# A minibinder against an IclR-type helix-turn-helix domain

An arginine projected from a helix at the heart of this site, offering a binder both a positive charge and a long flank to lean on. It belonged to an HTH iclR-type domain-containing protein from Desulfuromonas. All structures and binding outcomes here came from computation, and none was measured in the laboratory.

Target sequence: MHFDGKDPHSIQAVENTLDVLEALSEAGDEVRLSSLSEKLDMSKASVIRLLTAFEYRGYVERRKESDSYRLGLSAYEMGKKLLSRMSLRP

Starting binder, 86 residues: SLQEALEEAISELKSVGAEYNVDEDLVYDGIALLRYLLSTKESGTFSIETSEDLVDDYIADLREHAPEEAAEEINDVFMEFVEELA

The predicted pose of the binder on its target:
């Protein structure tokens, strides 16, 4: 039972998308499709649909041998740009 | 070609979805699954058993939210496509 209170600004599709991204970020390594489906209470097809969008943009990488996923190079490049602006100003 | 088979399966899925007023998100989930299955064939990782398990998971979700007739027709679309990949 979830008591997160209904936020009138909530968009479920956006919440699902962010939940997938955050689950990948927190895992530290690869996460299996079945684990994402169970954790997020989403069908595997729904999770595949979201992951496909991330994969096309490089934010997710798929290991096909185990149906597992991890953050991809685009996420690293985004973080690098942020750090560059914060850390290395001469 | 397998791409032509994919396009036919997508067209048929959309047609059944429209006929039975299936939730648009469920139809798009199905399309994503069809494309995913083709990608496993193209990458050399296709497995009929794994493909059938994924389809069963999707069809189970569909049965909770659409008429049984829609689920059966859509299941037939997927099974025919999986056979094309095999």
């Amino acid at each position: 039972m979830h008591f997160d209170g209904k936020d009138p600004h909530s968009i479920q599709a956006v919440e699902n998308t962010l939940d997938v991204l955050e689950a990948l970020s927190e895992a530290g390594d690869e996460v299996r499709l079945s684990s994402l489906s169970e954790k997020l209470d989403m069908s595997k097809a729904s999770v595949i649909r979201l992951l496909t969008a991330f994969e096309y943009r490089g934010y997710v990488e798929r290991r096909k041998e185990s149906d597992s996923y991890r953050l991809g190079l685009s996420a690293y490049e985004m973080g690098k740009k942020l750090l560059s602006r914060m850390s290395l100003r001469p | 070609s397998l791409q032509e088979a994919l396009e036919e399966a997508i067209s048929e899925l959309k047609s059944v979805g429209a006929e039975y007023n299936v939730d648009e998100d469920l139809v798009y989930d199905g399309i994503a699954l069809l494309r995913y299955l083709l990608s496993t064939k193209e990458s050399g990782t296709f497995s009929i058993e794994t493909s059938e398990d994924l389809v069963d998971d999707y069809i189970a979700d569909l049965r909770e939210h659409a008429p049984e007739e829609a689920a059966e027709e859509i299941n037939d679309v997927f099974m025919e496509f999986v056979e094309e990949l095999a």

The binder's second helix ran past target Arg49 toward Arg62 and Lys64, while its third met target Ser43, Lys44 and Ala45. Each variant was made from, and compared with, the best design so far, called the incumbent. All changes were in the binder.

## Along the second helix

A32V/L33A/Y36M was predicted to be severely damaging. Binder Ala32 had rested against target Arg49, Leu33 had grazed Ala45 and Ile48, and Tyr36 had lain against Ile48 and Arg62 while hydrogen-bonding to Asp67. The variant could not be placed reliably. Crowding by valine or loss of the aromatic ring may have contributed.

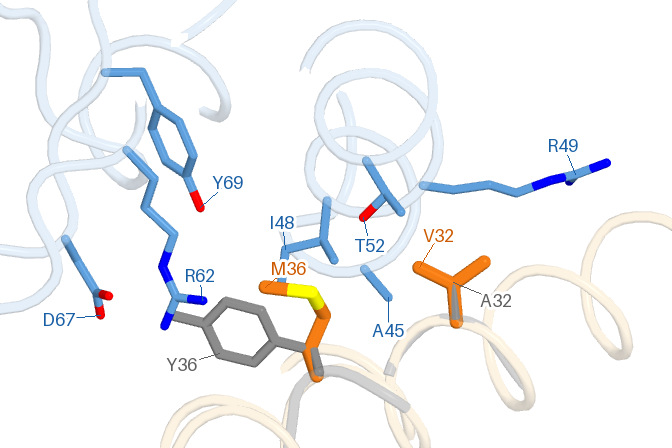
Y36M and A32V, overlaid on the earlier pose near target Ile48, Arg49 and Arg62, with old side chains gray, new ones orange and target residues blue. Dashes in these pictures mark polar contacts in a single prediction; the discussion ignores those that don't recur across predictions.

T40L/S43E was expected to be a stronger binder and became the incumbent. Binder Glu43 kept serine's contact with target Lys64 and added a salt bridge to Arg62, while Leu40, like threonine, only skimmed Arg62. Binder Ser39 lost its hydrogen bond to that arginine. The new charge pair plausibly outweighed this loss, though neither change was tested alone.

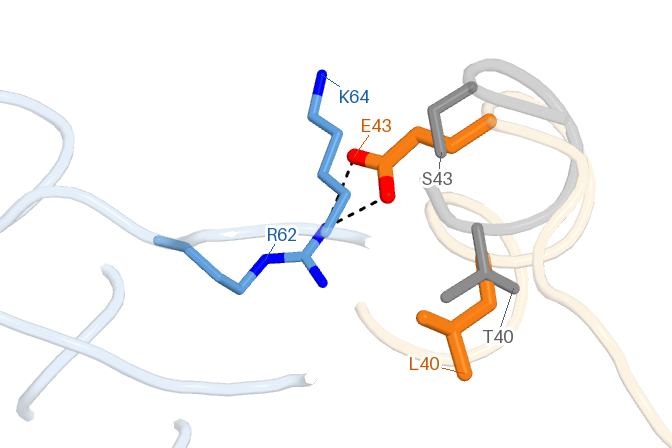
S43E and T40L beside target Arg62 and Lys64.

Y28S/L33Y gave what was expected to be a far weaker binder, with no dependable pose. Serine removed the ring that had covered target Arg49, and tyrosine added bulk where binder Leu33 had lightly met Ala45 and Ile48. Either could have unsettled the fit.

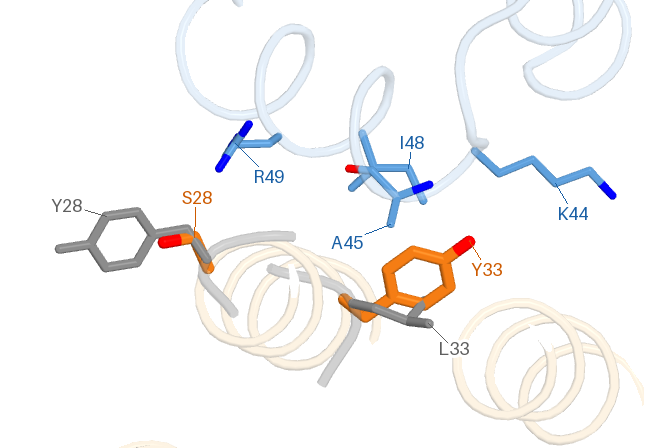
L33Y and Y28S near target Ala45, Ile48 and Arg49.

E8S/S39R was predicted to be advantageous, and both changes were carried forward. Binder Ser39 had hardly reached target Arg62, whereas arginine lay against it and formed a salt bridge with Glu55. That bridge probably compensated for bringing like charges together. Position 8, on the first helix, made no lasting target contact in either form.

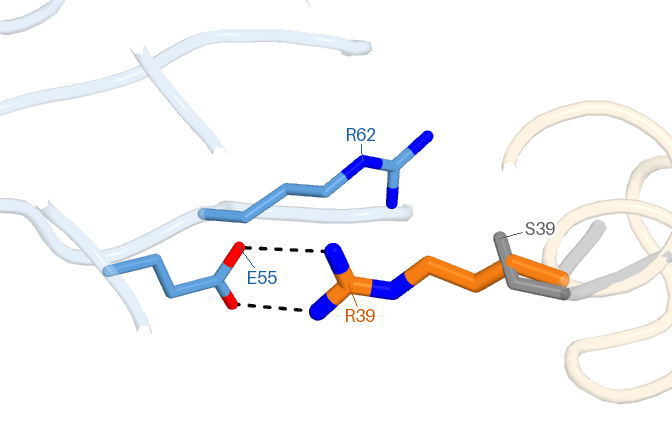
S39R with target Glu55 and Arg62.

## The acids facing the target's basic residues

For D25W/E43T, the prediction was a much weaker binder. Binder Asp25 had held target Arg49 through a salt bridge and a backbone hydrogen bond, but tryptophan merely brushed it. Thr43 stayed against target Lys64 without bridging to Arg62. Losing charge pairing at both ends of the helix was the likely cost.

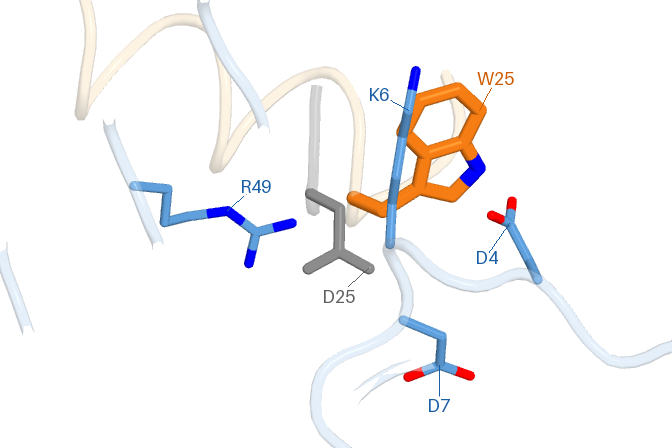
D25W near target Arg49, Asp4, Lys6 and Asp7.

D29I/D57L was predicted to be highly damaging. Binder Asp29 had sat against target Ala45 and Ser46, hydrogen-bonding to the serine and pairing with Arg49. Asp57 had touched target Lys44 and hydrogen-bonded to its backbone. Hydrocarbon side chains cannot supply those polar bonds, which may explain why no convincing complex emerged.

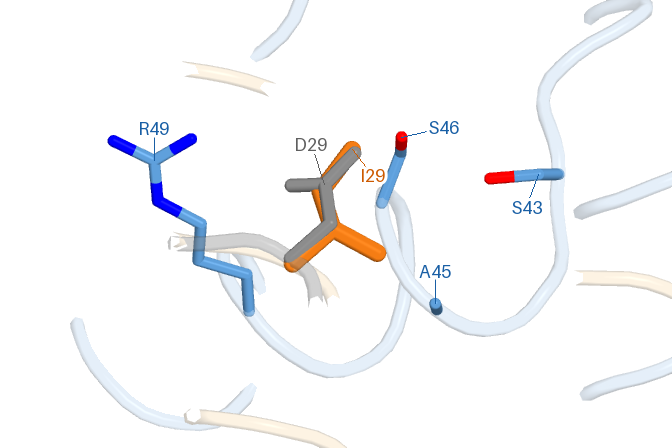
D29I, overlaid on the earlier pose, with target Ala45, Ser46 and Arg49.

With R39L/E43K, the design was expected to be a far weaker binder, and its placement became uncertain. Leucine gave up the charge that had paired with target Glu55. Lysine put a positive charge where glutamate had faced target Arg62 and Lys64, presumably turning attraction into repulsion.

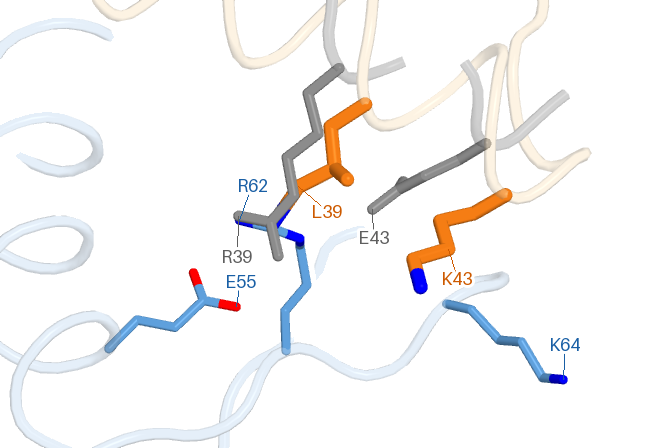
R39L and E43K near target Glu55, Arg62 and Lys64.

D29M/L54H was predicted to do heavy damage and yielded no trustworthy pose. Methionine, like isoleucine earlier, could not reproduce binder Asp29's bonds to target Ser46 and Arg49. Histidine also replaced the leucine lying along target Lys44 with a more polar ring, so the blame could not be assigned to position 29 alone.

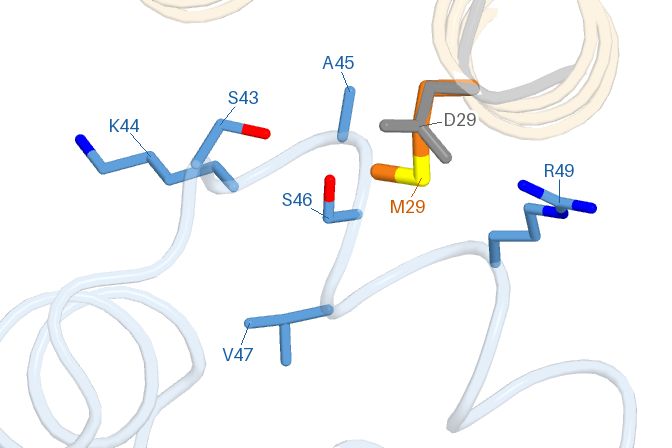
D29M, overlaid on the earlier pose, near target Ala45, Ser46 and Arg49.

## The fourth helix and the Arg62 side

N75S/E80D/E84A was predicted to be tolerated, with essentially no difference, and the incumbent stayed. These fourth-helix positions had no sustained contact with the target before or after, consistent with their lying outside the interface.

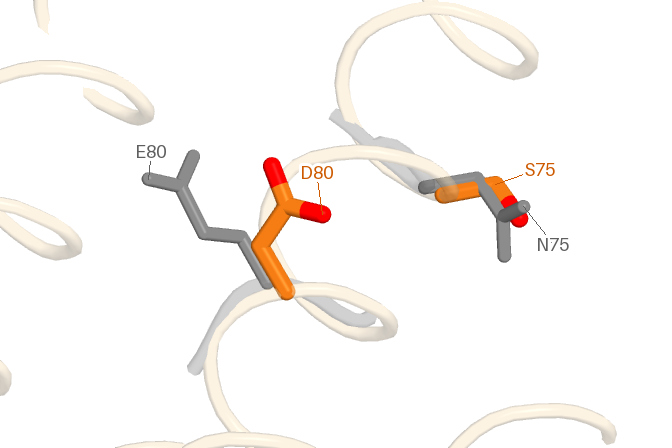
N75S and E80D, with no target residue close enough to draw.

R39S/E43D/E73Q was expected to be a weaker binder. Ser39 lost the bridge to target Glu55, and binder Asp25 lost its backbone hydrogen bond to Arg49. Asp43 preserved glutamate's contacts with target Arg62 and Lys64, while position 73 remained out of contact. The missing Glu55 bridge seemed the simplest explanation.

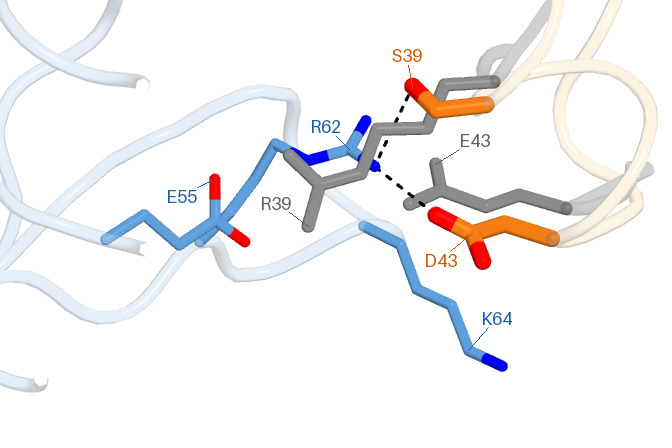
E43D and R39S with target Glu55, Arg62 and Lys64.

## The face around target Ile48

L34M/Y36D/S47T was predicted to be very damaging, leaving the binding arrangement unresolved. Binder positions 34 and 47 had made no persistent target contact. Tyr36, however, had covered target Ile48 and, in this incumbent, hydrogen-bonded to Arg62 and Asp67. A short acid probably suited neither the greasy isoleucine nor the nearby aspartate.

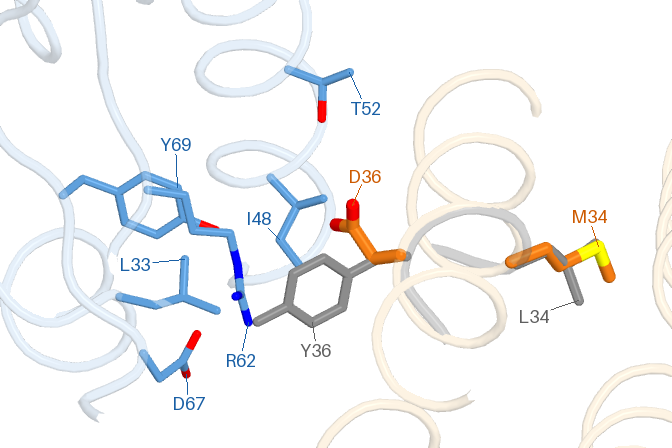
Y36D and L34M, overlaid on the earlier pose, near target Ile48, Arg62 and Asp67.

Y28L/Y36F/A60S was expected to be a stronger binder, and it took over as incumbent. Binder Leu28 still leaned on target Arg49, Phe36 lay against Ile48 and Arg62, and position 60 stayed clear of the target. Tyrosine 36's hydrogen bonds disappeared, as did the backbone bond from binder Asp25 to Arg49. The contacts did not readily explain the gain, but they suggested that the ring at 36 mattered more than its hydroxyl.

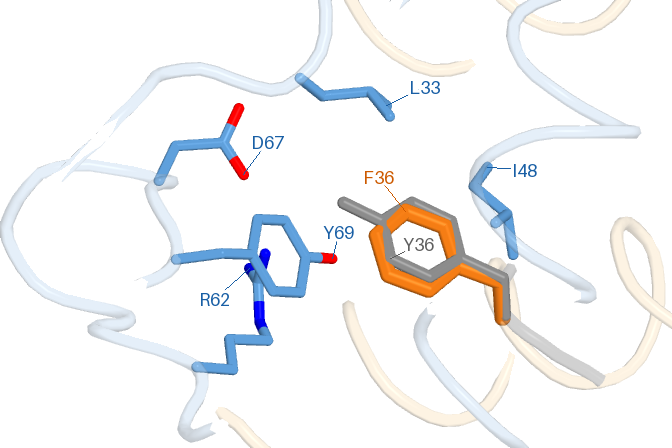
Y36F among target Leu33, Ile48, Arg62, Asp67 and Tyr69.

## Around target Lys44 and Arg49

L54M/D57Y produced what was expected to be a much weaker binder, without a credible pose. Both original residues had pressed against target Lys44. Tyrosine removed the carboxylate from the position that bonded to the lysine's backbone and added considerable bulk, while methionine may have fitted less snugly than leucine.

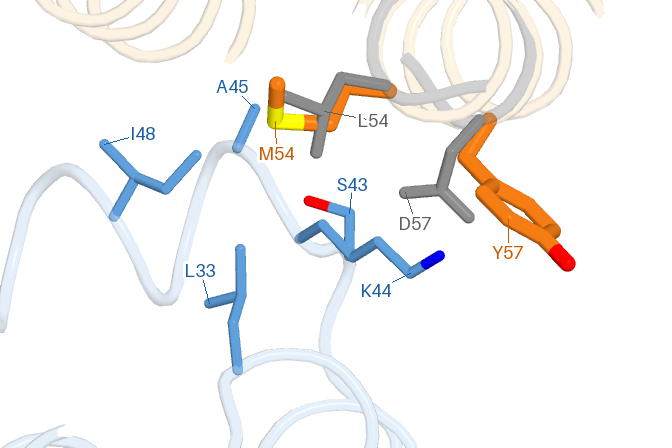
D57Y and L54M, overlaid on the earlier pose, near target Ser43, Lys44 and Ala45.

E43D/L54G was predicted to be strongly damaging. Binder Asp43 retained the contacts with target Arg62 and Lys64, but Gly54 scarcely reached Lys44. Binder Asp57 shifted its packing from target Lys44 to Ser43, which binder Asp61 no longer touched. New contacts, from binder Leu33 to target Ala45 and binder Phe36 to target Leu33, did not compensate. Glycine, which lacks a side chain and tends to loosen helices, was the likelier cause.

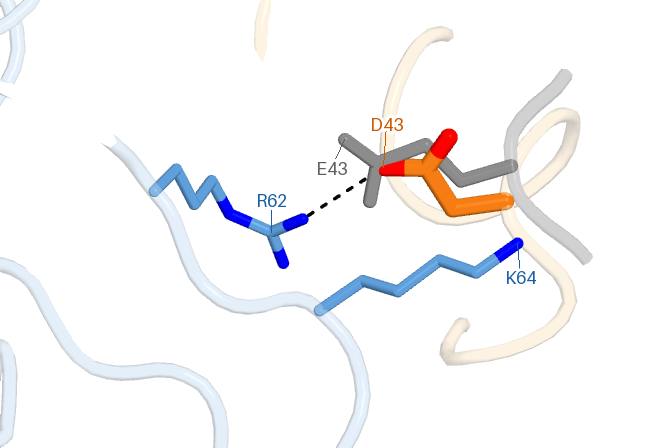
E43D beside target Arg62 and Lys64.

A32Q/R39K was expected to be a weaker binder. Binder Gln32 kept alanine's contact with target Arg49 and also reached Thr52. Lys39, like arginine, bridged to target Glu55 while sitting near Arg62. With the interactions so similar, the reason for the decline was unclear.

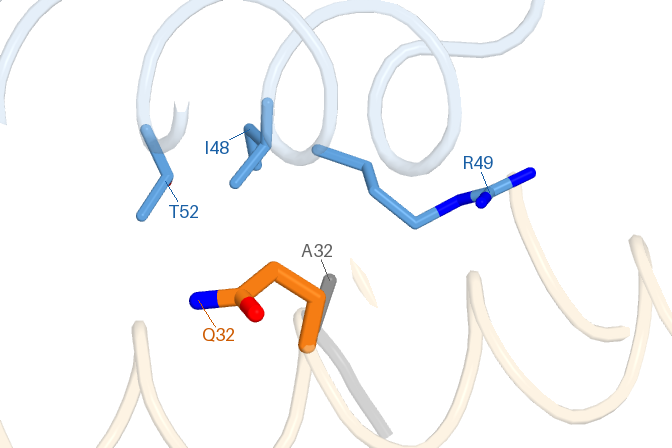
A32Q with target Ile48, Arg49 and Thr52.

L33D/D53T was predicted to be seriously damaging, and no reliable complex formed in the model. Aspartate put a charge where binder Leu33 had grazed the nonpolar target residues Ala45 and Ile48. Threonine removed the acid from binder position 53, which in the incumbent formed a salt bridge with target Lys44. Both were plausible causes.

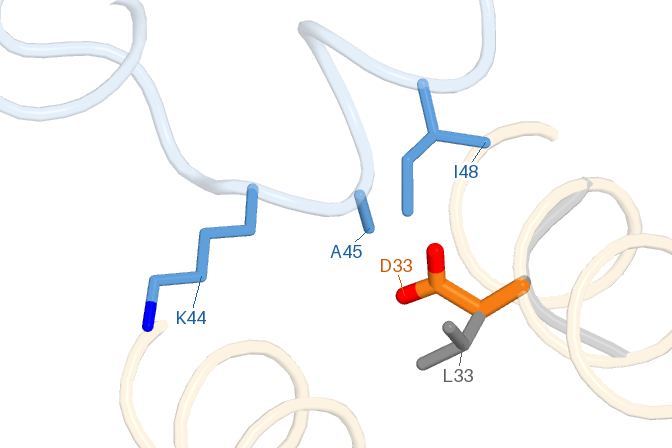
L33D, overlaid on the earlier pose, near target Lys44, Ala45 and Ile48.

## What this target wants

The best design overall carried E8S/Y28L/Y36F/S39R/T40L/S43E/A60S. It was expected to be a far stronger binder than the starting design, and its interface was modelled with confidence.

Final sequence: SLQEALESAISELKSVGAEYNVDEDLVLDGIALLRFLLRLKEEGTFSIETSEDLVDDYISDLREHAPEEAAEEINDVFMEFVEELA

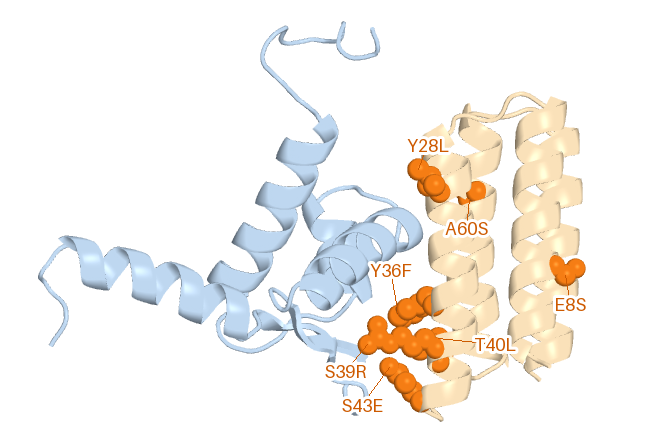
The final complex, with the target pale blue, the binder pale orange and the side chains that differ from the start as orange spheres.

The predictions favored acids facing the target's basic residues: binder Asp25 and Asp29 at Arg49, Glu43 at Arg62, and Asp53 and Asp57 at Lys44. Asp29 and Asp57 also supplied hydrogen bonds, to target Ser46 and the Lys44 backbone respectively. Binder Arg39 provided the opposite charge for target Glu55.

Between these charges, the predictions favored nonpolar packing: binder Leu28 and a small Ala32 against target Arg49, an aromatic Phe36 against Ile48 and Arg62, and Leu54 along Lys44. Binder Tyr58 and Asp61 contacted target Ala45 and Ser43 but were never varied.

Variants predicted to bind less well removed those acids, put lysine at 43, lost the ring at 36, or replaced Leu33, Leu54 or Arg39, whereas changes confined to the fourth helix were tolerated. Because changes always came in groups, these preferences remained inferences about individual positions.